Biochemist: The target is the bacterial peptide methionine sulfoxide reductase MsrB: MTTPIEKTDAEWKALLAEKGAEPAAFEVTRHAATERPFTGKYEAHWDDGTYHCICCGAKLFESSTKFDAGCGWPSFSQEAVPGAIRNIVDRSHGMVRTENVCANCGAHLGHVFPDGPTETGLRYCMNSASLDFKKK

The starting antibody Fv, numbered sequentially along each chain, is: VH: EVQLQESGPGLVKPSETLSLTCTVSGFSLSSSIISWVRQPPGKGLEWLGVMHHLDIANYNSVFKSRLTISKDNSKNQVSLKLSSVTAADTAVYYCARQSITKGGLAYWGQGTLVTVSS VL: DIVLTQSPDSLAVSLGERATINCRASESVGSERRIRLHWFQQKPGQPPKLLIYRASNRDSGIPDRFSGSGSRTDFTLTISSLQAEDVAVYYCHQNSKASFTFGGGTKVEIK

The predicted pose of the binder on its target:
Amino acid sequence: MTTPIEKTDAEWKALLAEKGAEPAAFEVTRHAATERPFTGKYEAHWDDGTYHCICCGAKLFESSTKFDAGCGWPSFSQEAVPGAIRNIVDRSHGMVRTENVCANCGAHLGHVFPDGPTETGLRYCMNSASLDFKKK
Amino acid sequence: EVQLQESGPGLVKPSETLSLTCTVSGFSLSSSIISWVRQPPGKGLEWLGVMHHLDIANYNSVFKSRLTISKDNSKNQVSLKLSSVTAADTAVYYCARQSITKGGLAYWGQGTLVTVSS
Amino acid sequence: DIVLTQSPDSLAVSLGERATINCRASESVGSERRIRLHWFQQKPGQPPKLLIYRASNRDSGIPDRFSGSGSRTDFTLTISSLQAEDVAVYYCHQNSKASFTFGGGTKVEIK
């Protein structure tokens, strides 16, 4: 039985600062803030490599599943590792959405939608501030 | 069937606020990206703003100080408010839905004419 | 803001002849992997209709006489053999950088 990594807000802030994460990363990953559309560093980023949780380093997506949804956030069709992402029902704002969190540390990543263009039918719409890219 | 329908008053007095509603059906508003576009008579298309599916709006920089776009998912509605209108704001106003896979504005309402006049 | 400049403003072409419309952007539109420049056709009294998406892809139901090309800042819409029903105003549009913008339009008429 595996449980998510737990830290206080102060510990997460210190860790993210130590990693050189952008200023928004704490609020996005720990308090489910959403970065503004078209401002994230990975929205228009297409290098080959892998995307990892900025908080804990868990592998979340491969560049091969990234597609341009034109929505203002980086979008992926499939998680890189089965079970790396945990789904939470989000009933806020009078609608039902599926929030994605890192299964290892609970970082808020974004939301997944059933309107993707690939065989999975999925669009993982992710905050760049939650991700750390490692070039292949 | 995807449908978008603009509605609102056809006549607005100068200095008042223009308010329009785009009512949608045949798709989930919560996952949709909706733009407002206008066309003054005899002139070209002018993008006003967009409501993203994560409830964040972006606005044309020219109109940003006067423009608010909001969404009510329970009513399937996206609203436009443009304050302090003048005759230059007379136009046909459209709402349009962006296709996720194509990236373009694939679905349009029929438009509604708003005239700003005393 | 990315300014889109269309040329010409109007164009008269004989039936069956080629019509060429240009759109120049003040800065690069999209990335090499995905161009975010689109073309619309608008006939009198009608809303705009998506014609070409991502510079070169015809929308569903668009005849193959319509084609788009270009990248970065220079884009072209071509009607290889103009038909009577192609009389319209054509607009380019970018959604690469908010504030999104339209070109000024090109009116196509039969000569």
């Amino acid at each position: 039985m595996t449980t998510p990594i737990e830290k206080t807000d102060a510990e997460w802030k210190a860790l993210l600062a130590e990693k050189g994460a952008e200023p928004a990363a704490f609020e996005v990953t720990r308090h489910a803030a959403t970065e503004r559309p078209f401002t994230g560093k990975y929205e228009a980023h297409w290098d080959d490599g892998t995307y990892h949780c900025i908080c804990c380093g868990a592998k979340l997506f491969e560049s091969s599943t990234k597609f341009d949804a034109g929505c203002g956030w980086p979008s992926f069709s499939q998680e890189a590792v089965p079970g790396a992402i945990r789904n939470i029902v989000d009933r806020s704002h009078g609608m039902v959405r599926t929030e994605n969190v890192c299964a290892n540390c609970g970082a808020h990543l974004g939301h997944v939608f059933p309107d993707g263009p690939t065989e999975t039918g999925l669009r993982y719409c992710m905050n760049s501030a939650s991700l750390d890219f490692k070039k292949k | 069937e995807v449908q978008l329908q603009e509605s609102g008053p056809g006549l607005v007095k100068p200095s008042e606020t223009l308010s329009l509603t785009c009512t949608v059906s045949g798709f989930s508003l919560s996952s949709s990206i909706i733009s407002w576009v206008r066309q003054p008579p005899g002139k070209g298309l002018e993008w006003l703003g967009v409501m993203h599916h994560l409830d964040i709006a972006n606005y044309n920089s020219v109109f940003k100080s006067r423009l608010t776009i909001s969404k009510d998912n329970s009513k399937n509605q996206v609203s436009l408010k443009l304050s302090s209108v003048t005759a230059a704001d007379t136009a046909v106003y459209y709402c349009a839905r962006q296709s996720i896979t194509k990236g373009g504005l694939a679905y349009w309402g029929q438009g509604t004419l708003v005239t700003v006049s005393s | 803001d990315i300014v889109l400049t269309q040329s010409p403003d109007s164009l008269a072409v004989s039936l069956g002849e080629r019509a060429t419309i240009n759109c120049r952007a003040s800065e690069s539109v999209g990335s090499e992997r995905r161009i975010r420049l689109h073309w619309f056709q608008q006939k009198p009294g009608q809303p705009p209709k998506l014609l070409i998406y991502r510079a070169s892809n015809r929308d569903s139901g668009i005849p193959d006489r319509f084609s788009g090309s270009g990248s970065r800042t220079d884009f072209t819409l071509t009607i290889s053999s103009l038909q009577a029903e192609d009389v319209a105003v054509y607009y380019c549009h970018q959604n690469s950088k908010a504030s999104f913008t339209f070109g000024g339009g090109t009116k196509v008429e039969i000569k």

Structural biologist: All structures and outcomes here are computed predictions, not measurements.

Biochemist: What does VH p.Asp55Thr with VL p.Arg36Phe do?

Structural biologist: The modelled interaction gets weaker. These mutations remove charges from CDR-H2 and CDR-L1, but neither the starting design nor the mutant is placed reliably, so the comparison is uncertain.

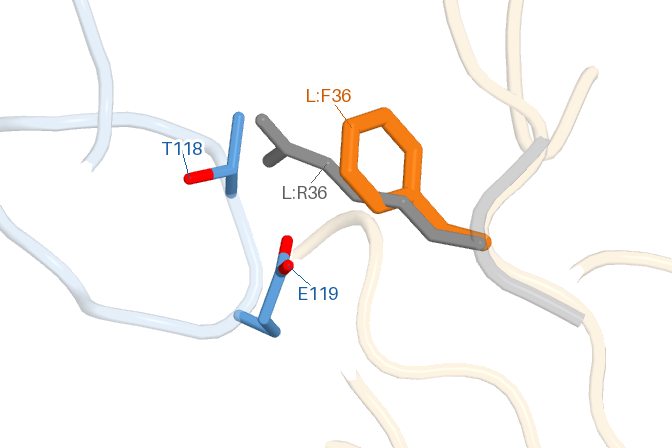
VL p.Arg36Phe near target Thr118 and Glu119, with the old binder overlaid on the new pose (old side chain gray, new orange, target blue). These views use one predicted model apiece and draw its polar contacts as dashes; the text follows the consensus of the predictions, so the two can differ.

Biochemist: And VH p.Ser30Gly with VL p.Arg36Leu and p.Phe100Ile?

Structural biologist: Again the modelled interaction weakens. With no trustworthy pose, no contacts can explain it, and the starting design remains the template.

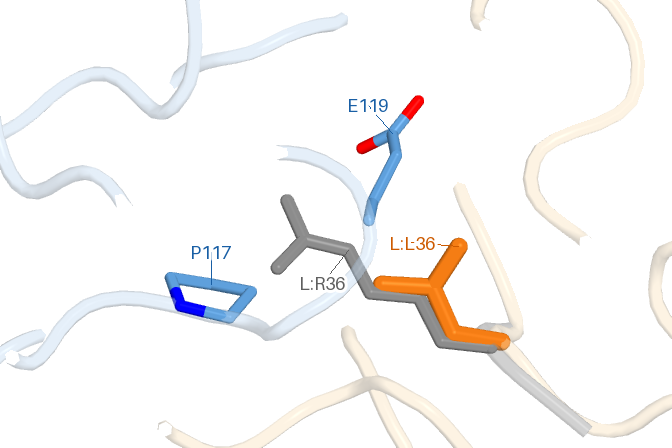
VL p.Arg36Leu near target Pro117 and Glu119, with the old binder overlaid on the new pose.

Biochemist: What about VH p.Ser30Trp alone?

Structural biologist: The modelled interaction becomes far stronger. A confident pose appears, with this CDR-H1 tryptophan against target Met95, Val96, Arg97 and Phe113. Its broad ring probably anchors the antibody on a largely nonpolar patch that serine is too small to cover. This becomes the template.

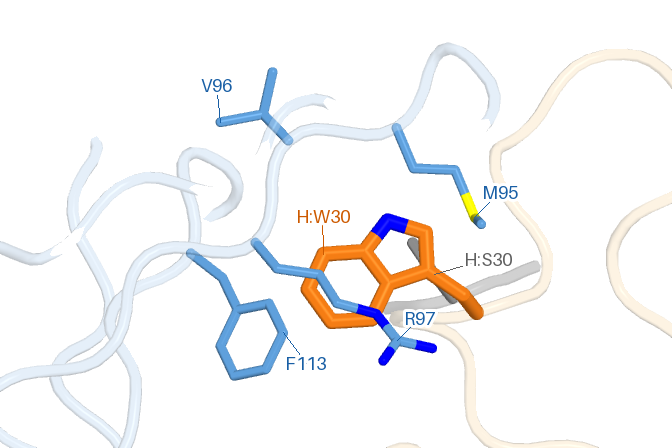
VH p.Ser30Trp with target Met95, Val96, Arg97 and Phe113.

Biochemist: Next is VH p.Ser31Asn with VL p.Arg34Met and p.Arg36Tyr.

Structural biologist: That makes the modelled interaction much weaker, and the pose becomes unreliable. In the template, VH Ser31 touches target Phe113, both CDR-L1 arginines form salt bridges with target Glu43, and VL Arg36 also pairs with target Asp68. Removing both positive charges from this acidic patch may be costly, though the three mutations cannot be separated.

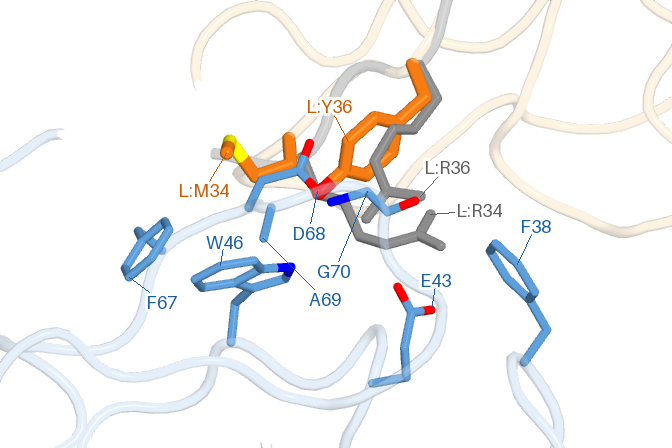
VL p.Arg36Tyr and p.Arg34Met overlaid on the earlier pose, near target Glu43, Trp46 and Asp68.

Biochemist: How does VH p.Ile100Lys fare?

Structural biologist: The modelled interaction weakens sharply, leaving no dependable pose. The template's CDR-H3 isoleucine rests against target Arg123, so lysine would plausibly put two positive charges side by side.

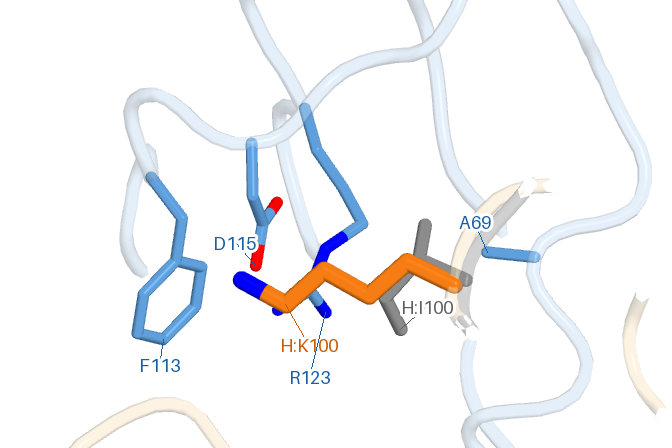
VH p.Ile100Lys overlaid on the earlier pose, near target Asp115 and Arg123.

Biochemist: And VL p.Arg36Lys?

Structural biologist: It gives a weaker modelled interaction. Lysine keeps the salt bridges to target Glu43 and Asp68 but loses arginine's packing on Asp68 and Gly70. Nearby, VL Arg34 loses its bridge to target Glu43, and VL Arg33 its hydrogen bond to the target Trp46 backbone. Arginine's reach and flat tip seem to matter beyond charge.

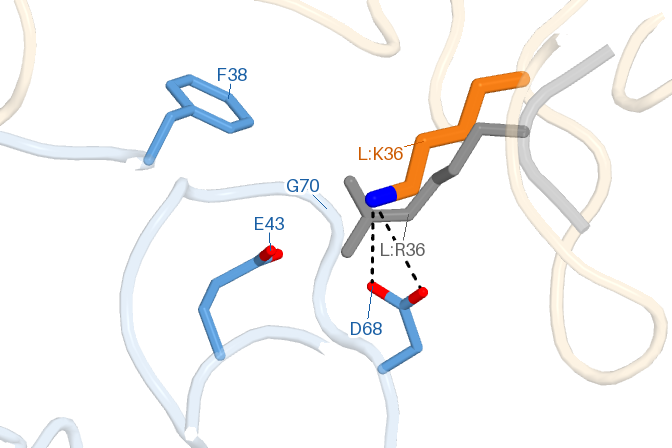
VL p.Arg36Lys with target Glu43, Asp68 and Gly70.

Biochemist: What happens with VH p.His52Thr and p.His53Gln?

Structural biologist: The modelled interaction is essentially unchanged. In CDR-H2, threonine keeps target Pro37 and Trp73 but loses Phe38 and a hydrogen bond to the Cys71 backbone. Glutamine trades target Cys125 for Cys71. Gains and losses elsewhere may balance too, and the template stays.

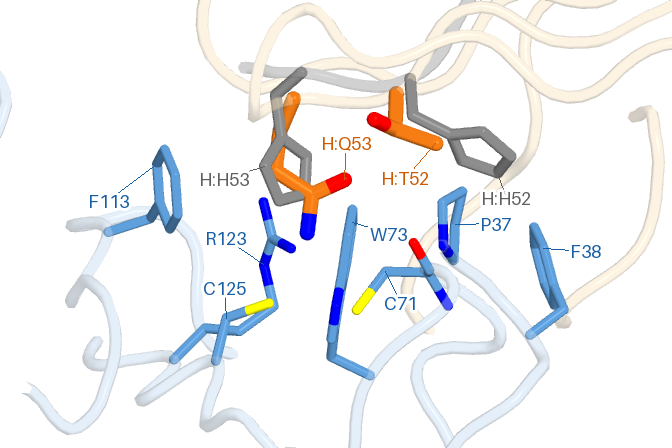
VH p.His53Gln and p.His52Thr with target Pro37, Phe38, Cys71 and Trp73.

Biochemist: And VH p.Ile56Trp with VL p.Arg33Met and p.Arg54Asn?

Structural biologist: Together they weaken the modelled interaction. Tryptophan extends isoleucine's packing and hydrogen-bonds to the backbone of target Thr34 and Glu35. However, methionine forfeits a salt bridge to target Asp48 and the hydrogen bond to Trp46, while asparagine drops a glancing contact with Asp68. VL Arg34 also loses target Glu43. The VL losses may outweigh any VH gain.

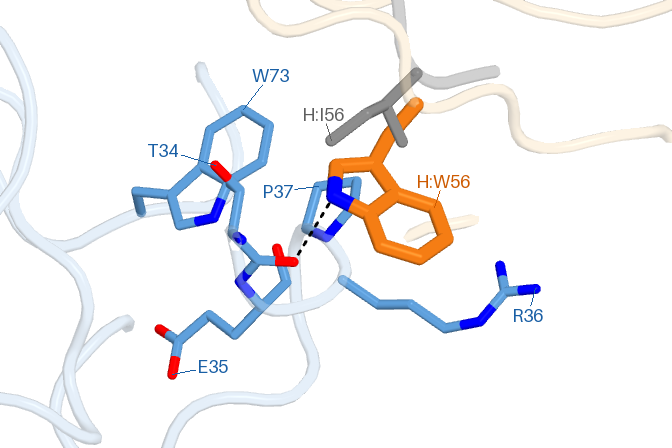
VH p.Ile56Trp with target Thr34, Glu35, Arg36, Pro37 and Trp73.

Biochemist: What about VH p.Asn58Asp and p.Gly103Thr?

Structural biologist: The modelled interaction gets stronger, and both enter the template. In CDR-H2, aspartate turns a hydrogen bond with target Arg36 into a salt bridge. In CDR-H3, threonine reaches target Asp68 and Gly70, where glycine made no steady contact. Either could account for the gain.

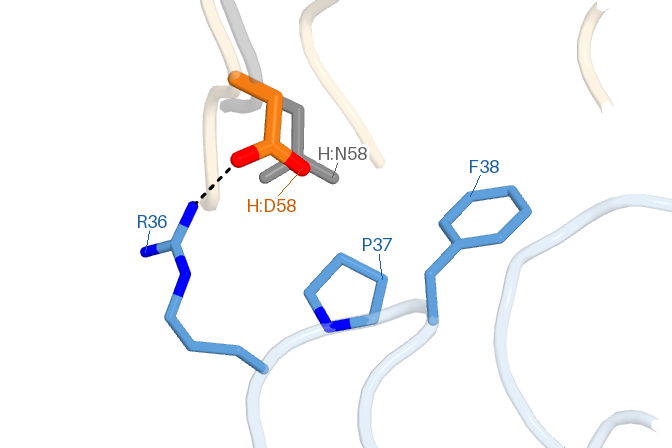
VH p.Asn58Asp with target Arg36, Pro37 and Phe38.

Biochemist: Then VH p.Ser31Asp, p.His53Tyr and p.Ile100Pro?

Structural biologist: The modelled interaction is far weaker, and the pose is no longer credible. The template's serine touches target Phe113, its histidine packs against Trp73 and Phe113 and hydrogen-bonds to Arg123, and its isoleucine leans on Arg123. Added charge, extra bulk or a proline-distorted loop could each disrupt this cluster.

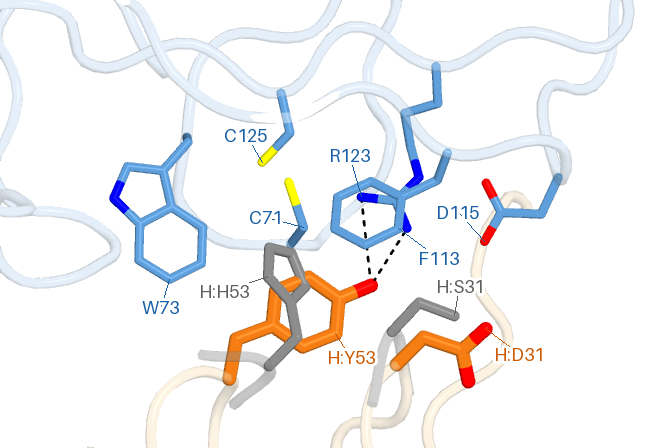
VH p.His53Tyr and p.Ser31Asp with target Trp73, Phe113, Asp115 and Arg123.

Biochemist: What does VL p.Ser96Tyr do?

Structural biologist: It weakens the modelled interaction. Serine and tyrosine at this CDR-L3 position both merely graze target Phe38, so the contacts do not explain why.

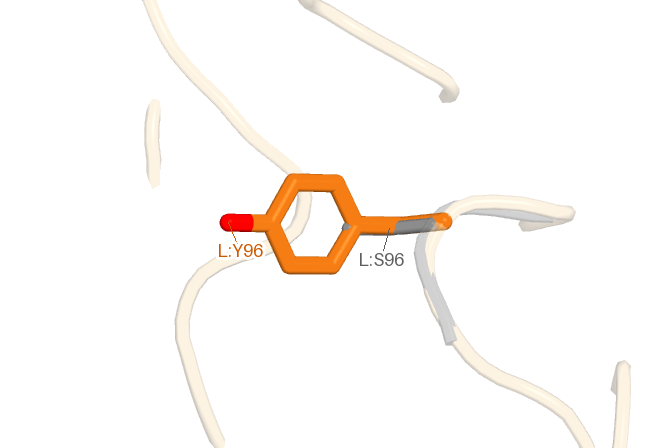
VL p.Ser96Tyr, with no target residue close enough to draw.

Biochemist: And VH p.Ser31Ala with VL p.Arg34His and p.Ala98Pro?

Structural biologist: A stronger modelled interaction results, and all three carry forward. Alanine stays against target Phe113 while its backbone gains a hydrogen bond to Arg123. Histidine gives up the bridge to target Glu43 but packs against Trp46 and Asp68. Proline, in CDR-L3, newly meets target Phe38, and its ring suits an aromatic face. No single mutation can be credited, but the charge at VL 34 appears dispensable in this combination.

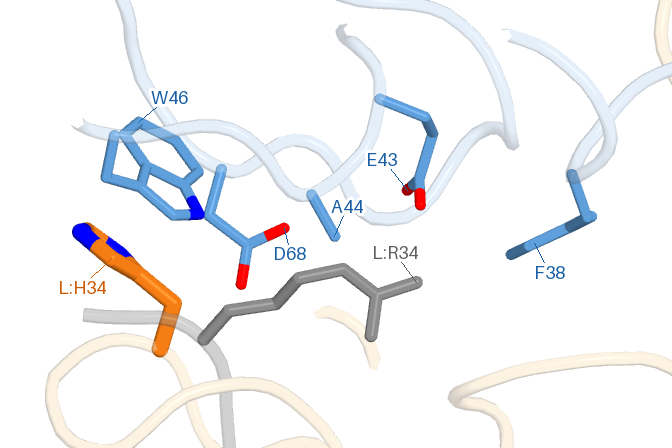
VL p.Arg34His with target Glu43, Ala44, Trp46 and Asp68.

Biochemist: How about VH p.Leu29Phe?

Structural biologist: The modelled interaction stays about level, so the template keeps leucine. Neither side chain at this CDR-H1 position steadily touches the target, although VH Ala31 loses its hydrogen bond to target Arg123.

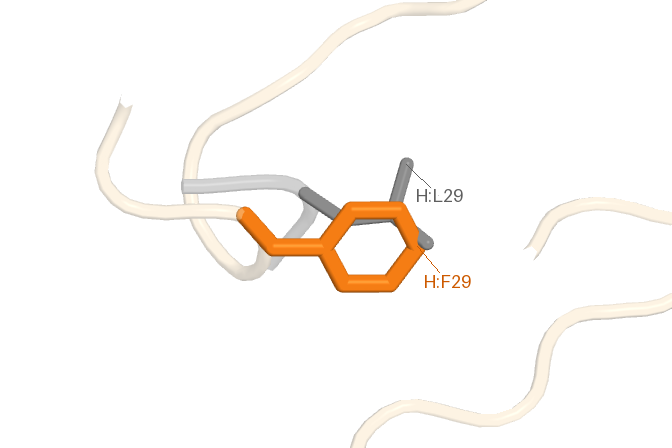
VH p.Leu29Phe, with no target residue close enough to draw.

Biochemist: And VH p.Ile56Phe and p.Thr103Val with VL p.Leu37Ile?

Structural biologist: These strengthen the modelled interaction and join the template. Phenylalanine keeps target Thr34, Pro37 and Trp73 and adds Arg36. Valine retains target Asp68 and Ala69 but loses Gly70, and VL 37 has no stable contact either way. The wider aromatic coverage is a plausible cause, though it is not isolated.

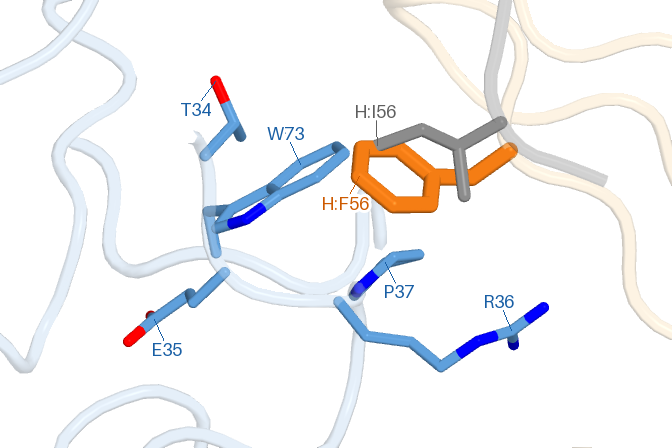
VH p.Ile56Phe with target Thr34, Arg36, Pro37 and Trp73.

Biochemist: What about VH p.Ala31Arg with VL p.Ser31Trp and p.Pro98Val?

Structural biologist: The modelled interaction gets weaker. Arginine gains a salt bridge to target Asp115 but loses the backbone hydrogen bond to Arg123. Tryptophan replaces a hydrogen bond to target Trp46 with packing, and valine still touches Phe38. VH Trp30 also loses target His111, and VH His53 loses Cys71, suggesting that the added bulk disturbs the fit.

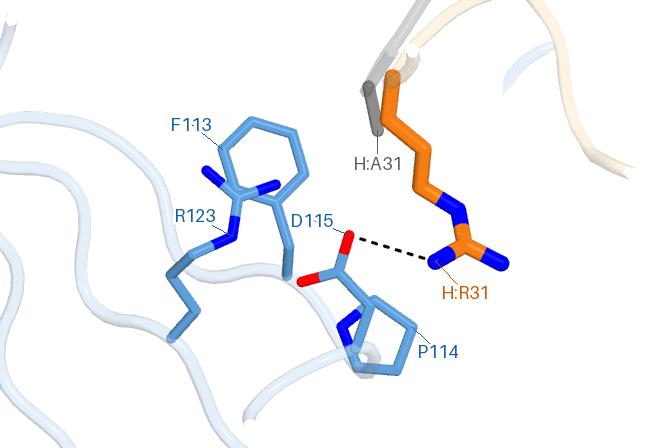
VH p.Ala31Arg with target Phe113, Pro114, Asp115 and Arg123.

Biochemist: And VH p.Gln98Tyr with p.Ile100His?

Structural biologist: The modelled interaction comes out weaker. Tyrosine keeps glutamine's hydrogen bond to the target Gly70 backbone and adds one to Ala69. Histidine still packs against target Arg123 and hydrogen-bonds to it and to Ala69. Yet VH His53 loses target Cys71, and VH Val103 loses Ala69, so the two rings may displace their neighbours.

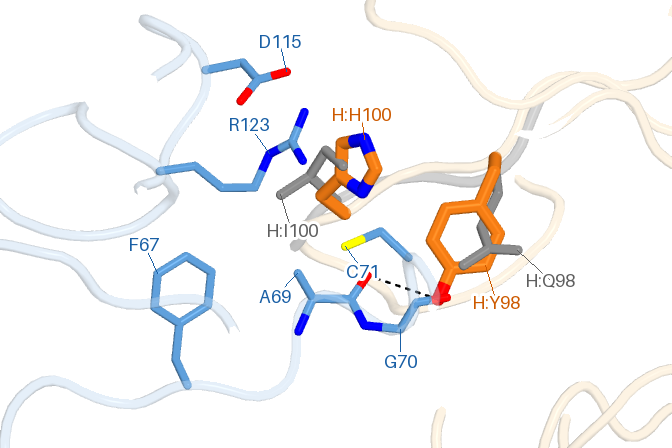
VH p.Ile100His and p.Gln98Tyr with target Ala69, Gly70, Cys71 and Arg123.

Biochemist: Which design is best overall?

Structural biologist: The template carrying VH p.Ser30Trp, p.Ser31Ala, p.Ile56Phe, p.Asn58Asp and p.Gly103Val with VL p.Arg34His, p.Leu37Ile and p.Ala98Pro. Its modelled interaction is far stronger than the starting design's, with a confident interface.

Its sequence is: VH: EVQLQESGPGLVKPSETLSLTCTVSGFSLWASIISWVRQPPGKGLEWLGVMHHLDFADYNSVFKSRLTISKDNSKNQVSLKLSSVTAADTAVYYCARQSITKVGLAYWGQGTLVTVSS VL: DIVLTQSPDSLAVSLGERATINCRASESVGSERHIRIHWFQQKPGQPPKLLIYRASNRDSGIPDRFSGSGSRTDFTLTISSLQAEDVAVYYCHQNSKPSFTFGGGTKVEIK

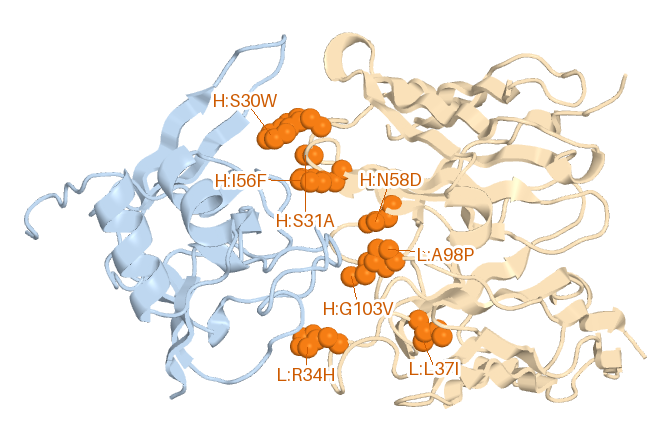
The final complex, with the target pale blue, the binder pale orange and side chains differing from the start as orange spheres.

Biochemist: So what does this target want from a binder?

Structural biologist: Most clearly, the predictions favor tryptophan at VH 30, covering target Met95, Arg97, His111 and Phe113. Single mutations also support nonpolar isoleucine over lysine at VH 100, beside target Arg123, and arginine over lysine at VL 36, facing target Glu43 and Asp68.

On evidence from combined mutations, they favor a small residue at VH 31, an aromatic at VH 56 and an acid at VH 58, the latter two meeting target Arg36. Compact side chains suit VH 103, against target Asp68 and Ala69, and VL 98, against Phe38, while histidine at VL 34 fits against Trp46.

The predictions discourage positive charge beside target Arg123, stripping several arginines from VL together, and bulky replacements that gain contacts at their neighbours' expense.